# Reading a nanobody interface on a BLUF protein

The starting design is a 116-residue nanobody modeled against a BLUF domain-containing protein from Brevundimonas. The structures here are computed, so every effect on binding is a prediction rather than a measurement.

Target: MARSLERLAYRSRATVSVDSLLLIADVLAVSQRNNRRDGVSGALTYSDGVFFQVVEGYPEDLDRLLRRLSEDPRHSAITIVHRAPVAGRLFGEWSMTAPRIAPDLAPAMKKAVEESDIAPSLAIETLRRLATASPQAD

Starting nanobody: EVQLVESGGGLVQAGGSLGLSCSASGLTSSLVFMGWYRQAPGKQREFVARITSNGGAVYADTVKGRFTISRDNAKNTVYLQMNSLKPEDTAVYYCSSLSRTVNWYWGQGTLVTVSS

This is the structural model for those sequences.
Amino acid sequence: MARSLERLAYRSRATVSVDSLLLIADVLAVSQRNNRRDGVSGALTYSDGVFFQVVEGYPEDLDRLLRRLSEDPRHSAITIVHRAPVAGRLFGEWSMTAPRIAPDLAPAMKKAVEESDIAPSLAIETLRRLATASPQAD
Amino acid sequence: EVQLVESGGGLVQAGGSLGLSCSASGLTSSLVFMGWYRQAPGKQREFVARITSNGGAVYADTVKGRFTISRDNAKNTVYLQMNSLKPEDTAVYYCSSLSRTVNWYWGQGTLVTVSS
């Protein structure tokens, strides 16, 4: 009997005004460590103070992730835009990846994040395409 | 801002069945899911089942195939049908929900006792 895999997508605001590369690197390193421990996979993007994150895992592991996120001082205004059971992982190659986004693609990703309340599947797929096109070692 | 009211608990013999229900009131449009957690004496609260507004259901491994969660969106009510009950299912069952802003809501709990 297959275990119930879920995908969770959420936005949050960064609580500090720091260099975007340093902030992303710190969030990424913590996420990679926690996700590796918990069997979670995912990707994130950051633009103009807003994180968008997509993670995949089992129900209890994602519940713990959300509790940790609620206590994390680097994030505020957390908004879940999608949580649903899924048949397979889209980001299974990474415990967490933060794909580099070419400047000509950045507006499309930003718009997809801004509209993720209405069209979460498009935001998730856009991030998946960018993660595949610009792979990073985990 | 959201209130959850459970019903349906009780005493049942092993192998038996029991149905729980939970009605939500208040700002229910902000809820990502409704579901059930349980806590046996001396143990941590654990996930049982949840369902989203569009019908996606997720179950803990220990209850798959025996429990079914369902939803009546018009009444903002979720149901947990528990079949093939075992003494290990004895617990206080809590209705729970999670808002988009990561606020957890809990019902008062209803006791389910499964005798051997």

Numbering runs sequentially along each chain, without an antibody scheme. The nanobody's CDR1 and CDR3 loops gather around target Ile80, on a strand. CDR2 reaches target Glu6, Pro59, Asp63 and Pro85, while the framework meets a helix and the target's N-terminus.

Each trial mutates the nanobody and compares it with the parent, the best design so far.

## Trial 1

Q: What happens with tyrosine in place of Phe33 (CDR1) and serine in place of Gly56 (CDR2)?

A: The variant ranks far lower. Phe33 only grazes target Arg83, and Gly56 target Pro85. The variant cannot be placed reliably, and such light contacts do not explain why.

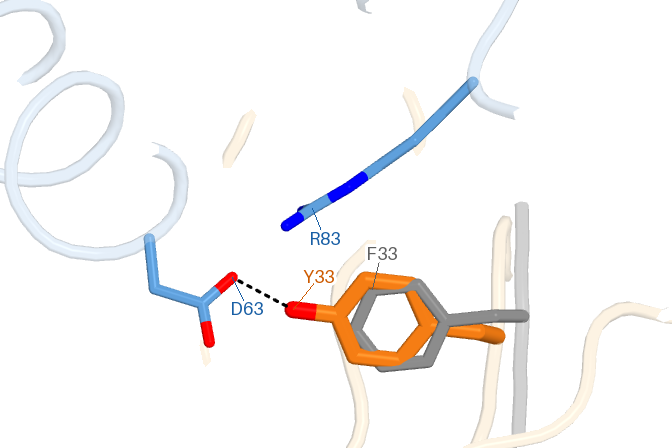
Tyrosine (orange) in place of Phe33 (gray), with target Asp63 and Arg83 (blue). In every panel, a dashed line is a polar contact in that particular model; a bond that most other predictions lack is treated as absent in the text.

## Trial 2

Q: What about glutamine in place of Phe33 and lysine in place of Val58 (CDR2)?

A: It underperforms badly in silico, with no dependable pose. Val58 nestles against target Glu6, Pro59 and Pro85, and a long, charged lysine may suit those nonpolar proline rings poorly.

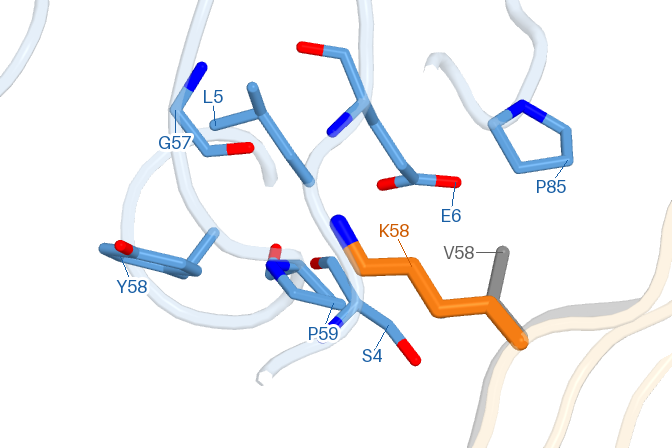
Lysine in place of Val58, overlaid on the parent's pose, near target Glu6, Pro59 and Pro85.

## Trial 3

Q: How does isoleucine in place of Val32 (CDR1) fare with lysine in place of Arg100 (CDR3)?

A: The pair ranks worse, and its placement is uncertain. Val32 leans on target Ile80, while Arg100 hydrogen-bonds to that residue backbone to backbone. Lysine could keep such a bond, so crowding by isoleucine is one possible cause.

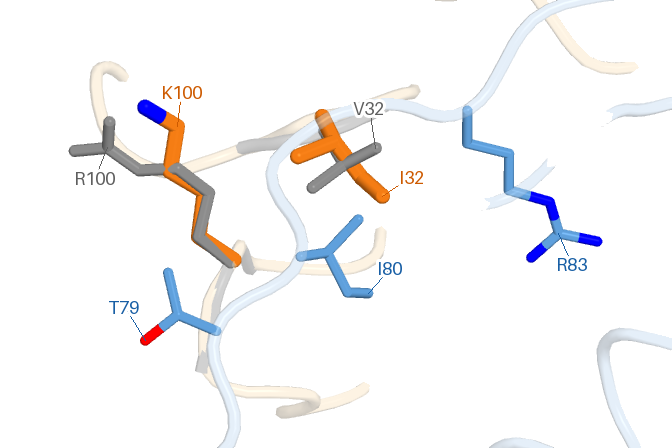
Isoleucine in place of Val32 and lysine in place of Arg100, near target Thr79, Ile80 and Arg83.

## Trial 4

Q: And phenylalanine in place of Val32, with histidine in place of Thr52 (CDR2)?

A: This comes out behind in the prediction, without a trustworthy pose. Rings may be too bulky where Val32 meets target Ile80 and Thr52 skims target Arg83.

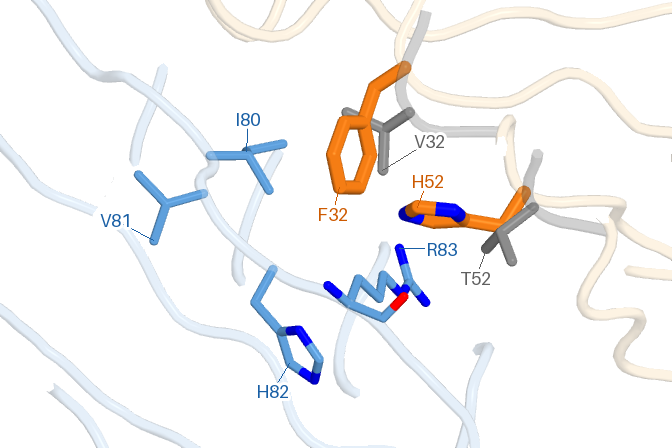
Phenylalanine in place of Val32 and histidine in place of Thr52, near target Ile80 and Arg83.

## Trial 5

Q: What follows from phenylalanine in place of Val58 and alanine in place of Arg100?

A: The design ranks far worse and has no convincing pose. Phenylalanine stays nonpolar but may overfill valine's spot by the target prolines. Alanine could also loosen the loop that bonds to target Ile80.

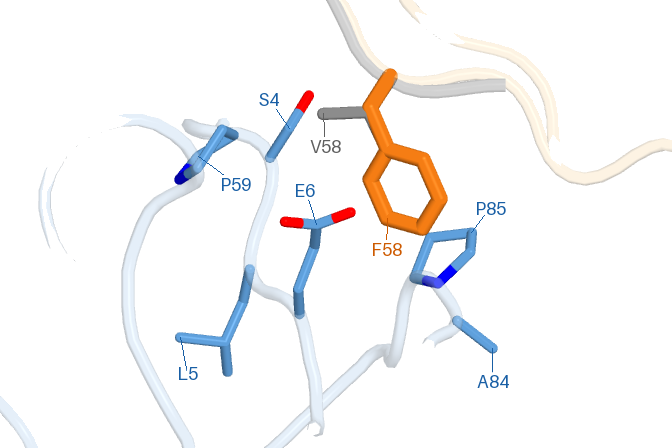
Phenylalanine in place of Val58, overlaid on the parent's pose, near target Glu6, Pro59 and Pro85.

## Trial 6

Q: What about alanine in place of Val58 and threonine in place of Val102 (CDR3)?

A: The pair is predicted to destabilize the complex greatly. Val102 sits against target Leu66, Ile78 and Ile80, a greasy patch unlikely to welcome a hydroxyl, and alanine may underfill position 58. The variant's own contacts are unresolved.

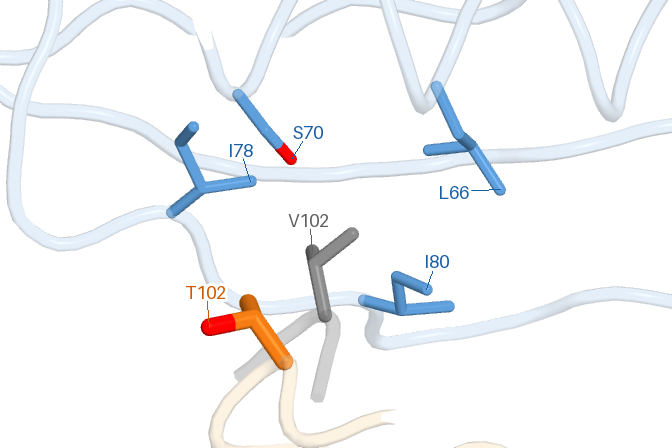
Threonine in place of Val102, overlaid on the parent's pose, near target Leu66, Ile78 and Ile80.

## Trial 7

Q: How does isoleucine in place of Phe33 do with serine in place of Arg50 (CDR2)?

A: It ranks much lower, with no reliable placement. Arg50 forms salt bridges with target Glu6 and Asp63, despite the like charge of target Arg83 nearby. Short, neutral serine cannot make those bridges, a likely cost.

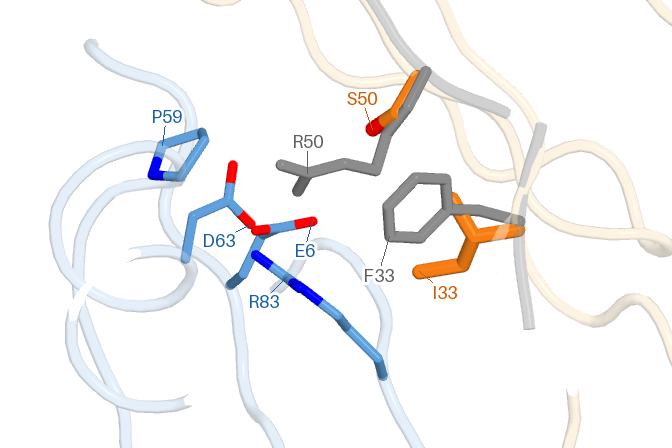
Isoleucine in place of Phe33 and serine in place of Arg50, overlaid on the parent's pose, near target Glu6, Asp63 and Arg83.

## Trial 8

Q: What happens with threonine in place of Phe33 and lysine in place of Asn103 (CDR3)?

A: The variant ranks far higher and becomes the parent. Thr33 still only brushes target Arg83, and position 103 has no lasting contact either way. Nanobody Arg50, however, now rests against target Glu6 and Arg83 and hydrogen-bonds to target Pro59's backbone. Threonine may give it room, though neither mutation is tested alone.

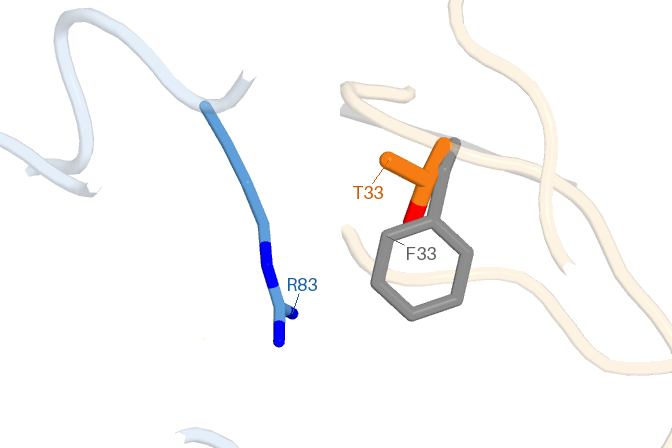
Threonine in place of Phe33, beside target Arg83.

## Trial 9

Q: What about serine in place of both Tyr59 (CDR2) and Leu98 (CDR3)?

A: This falls far behind in the prediction, and its pose is uncertain. Tyr59 makes a backbone hydrogen bond to target Ser4, which serine could keep. Leu98's nonpolar contact with target Ile80 looks harder to replace.

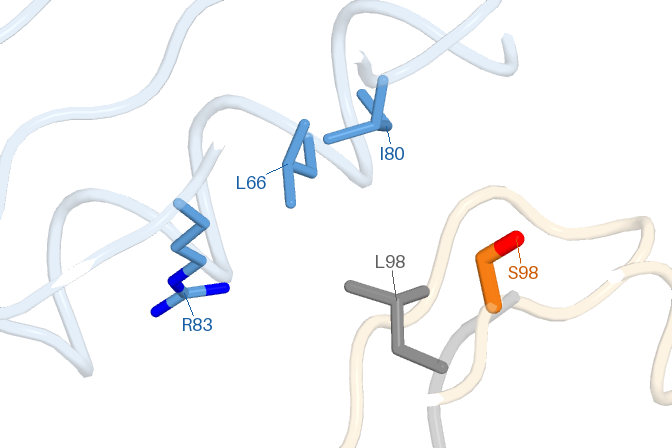
Serine in place of Leu98, near target Leu66, Ile80 and Arg83.

## Trial 10

Q: How does tryptophan in place of Arg100 fare with threonine in place of Val102?

A: It ranks far worse, with no dependable pose. In this parent, Arg100 bonds to target Ile80's backbone and forms a salt bridge with target Asp117. Tryptophan lacks that charge, and threonine again brings polarity to the greasy patch.

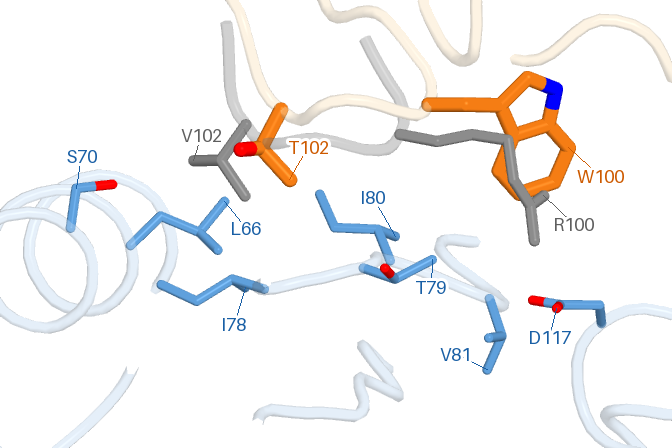
Tryptophan in place of Arg100 and threonine in place of Val102, overlaid on the parent's pose, near target Leu66, Ile80 and Asp117.

## Trial 11

Q: And tryptophan in place of Arg50, with asparagine in place of Ser99 (CDR3)?

A: The pair heavily underperforms in silico and cannot be placed with confidence. Ser99 merely skims target Ile80, so losing Arg50's salt bridges to target Glu6 and Asp63 seems the likelier cause.

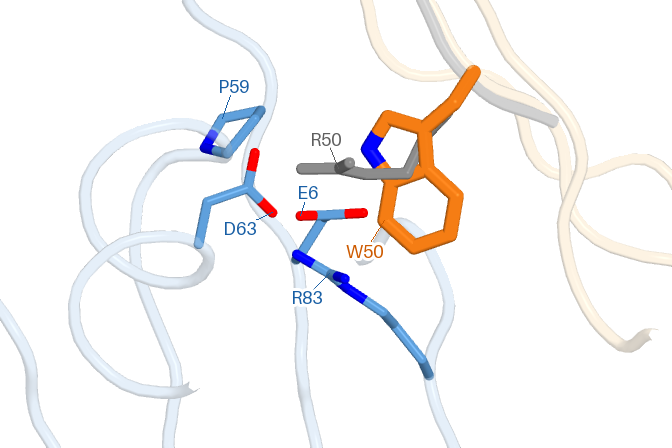
Tryptophan in place of Arg50, overlaid on the parent's pose, near target Glu6, Asp63 and Arg83.

## Trial 12

Q: What follows from valine in place of Thr28 (CDR1) and glutamate in place of Asn54 (CDR2)?

A: The design ranks better, and both mutations join the parent. One removes a hydroxyl and the other adds negative charge. Neither position touches the target steadily before or after, so contacts leave the gain unexplained.

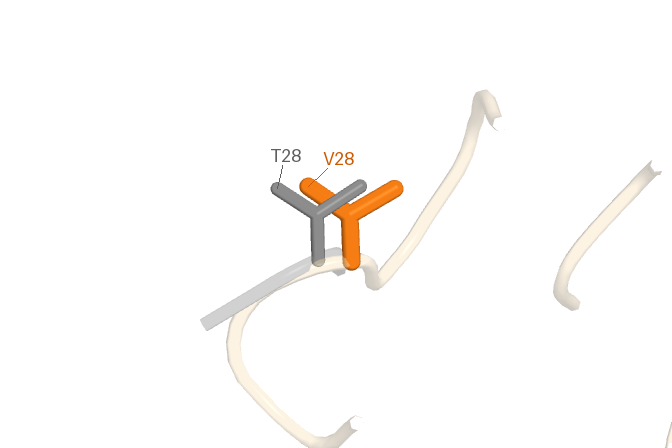
Valine in place of Thr28, with no target residue close enough to draw.

## Trial 13

Q: What about leucine in place of Arg50 and arginine in place of Tyr59?

A: It ranks far lower, lacking a credible pose. Leucine cannot pair with target Glu6 and Asp63. An arginine at position 59, by target Ser4, apparently does not compensate.

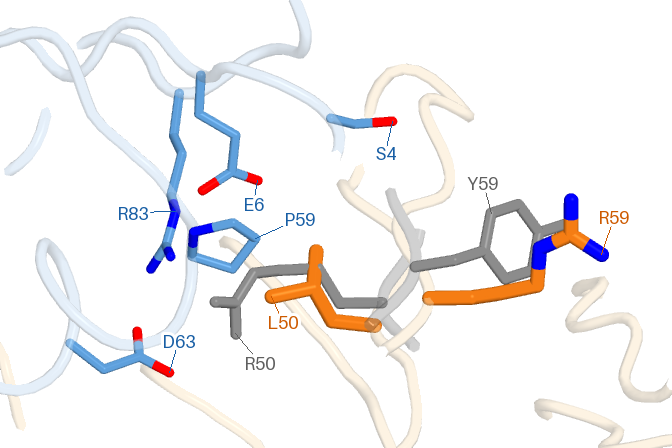
Leucine in place of Arg50 and arginine in place of Tyr59, near target Ser4, Glu6 and Asp63.

## Trial 14

Q: How does serine in place of Gly56 do with phenylalanine in place of Leu98?

A: The pair comes out far behind in the prediction. Ser56 meets target Pro85 more fully, and Phe98 reaches target Leu66 as well as Ile80. But nanobody Arg50 loses its snug fit against target Glu6 and its bond to target Pro59, and nanobody Val58 leaves that proline. The added bulk may shift the whole nanobody.

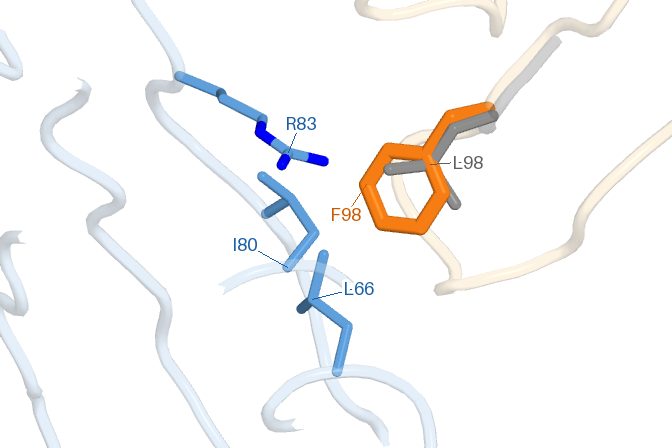
Phenylalanine in place of Leu98, near target Leu66, Ile80 and Arg83.

## Trial 15

Q: What happens with glutamate in place of Val58 and asparagine in place of Leu98?

A: A large destabilization of the complex is predicted, with no reliable pose. Val58 lies against target Ser4, Glu6, Pro59 and Pro85, where glutamate may be repelled by Glu6. Polar asparagine is probably a poor partner for target Ile80.

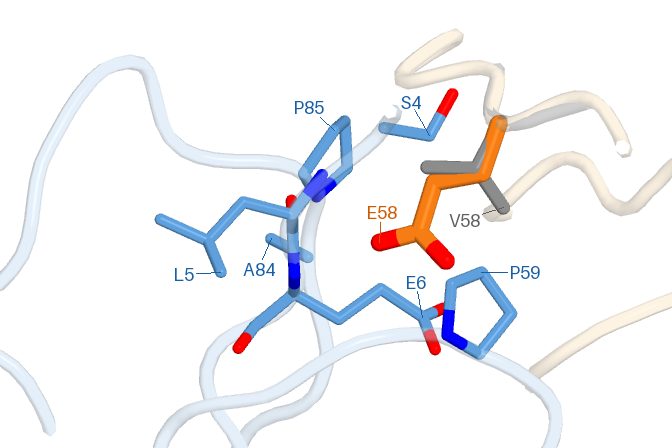
Glutamate in place of Val58, overlaid on the parent's pose, near target Ser4, Glu6, Pro59 and Pro85.

## Trial 16

Q: And asparagine in place of Tyr59, with threonine in place of Leu98?

A: The variant ranks lower. Asn59 keeps the backbone bond to target Ser4, but the shorter Thr98 only grazes target Ile80. Nanobody Thr52 gains contact with target Ala84, while Arg50 and Val58 lose the same contacts as in trial 14, suggesting a similar shift.

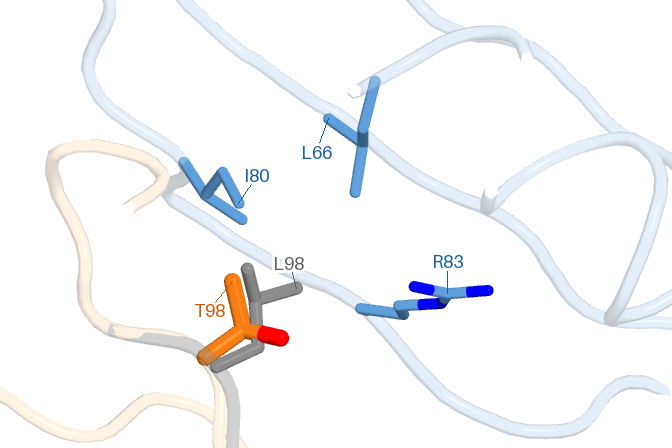
Threonine in place of Leu98, near target Leu66, Ile80 and Arg83.

## Trial 17

Q: What about arginine in place of Val58 and tryptophan in place of Arg100?

A: This ranks much worse, and its placement is uncertain. Arginine could pair with target Glu6 but may not fit valine's space. Tryptophan might also disturb the backbone bond to target Ile80.

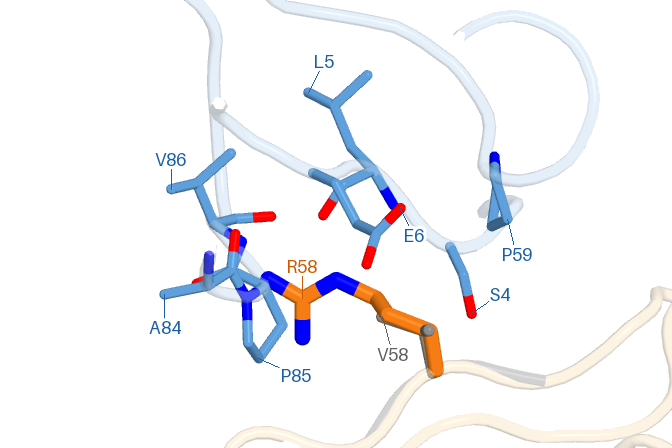
Arginine in place of Val58, overlaid on the parent's pose, near target Glu6, Pro59 and Pro85.

## The final design

The best design comes from trial 12 and carries Val28, Thr33, Glu54 and Lys103. It ranks far higher than the start, and its predicted interface is moderately confident.

Final nanobody: EVQLVESGGGLVQAGGSLGLSCSASGLVSSLVTMGWYRQAPGKQREFVARITSEGGAVYADTVKGRFTISRDNAKNTVYLQMNSLKPEDTAVYYCSSLSRTVKWYWGQGTLVTVSS

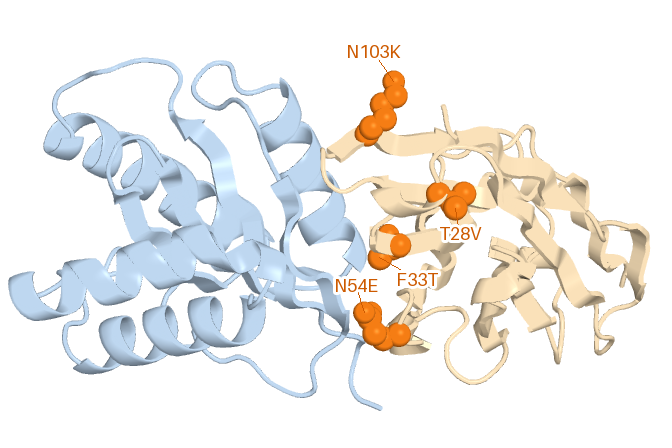
The final complex, with the target pale blue, the nanobody pale orange and mutated side chains as orange spheres.

## What this target wants

Mutations always come in pairs here, so preferences at single positions are inferences.

The predictions favor a long, positive side chain at nanobody position 50, bridging target Glu6 and Asp63, and a compact, nonpolar valine at 58 against the target prolines. Around target Ile80, they favor aliphatic Val32, Leu98 and Val102, with Arg100 supplying a backbone bond.

Nanobody Tyr59 bonds to target Ser4 through its backbone. Tyr37, Phe47 and Trp104 meet the target helix, and Asp61 and Lys64 its N-terminus, though these five are never varied.

The predicted gains come from the interface's edge and beyond: Thr33 with Lys103, and Val28 with Glu54. The predictions argue against removing the charge at 50, resizing or charging 58, enlarging 32, making 98 or 102 polar, and adding contacts at the expense of Arg50 and Val58.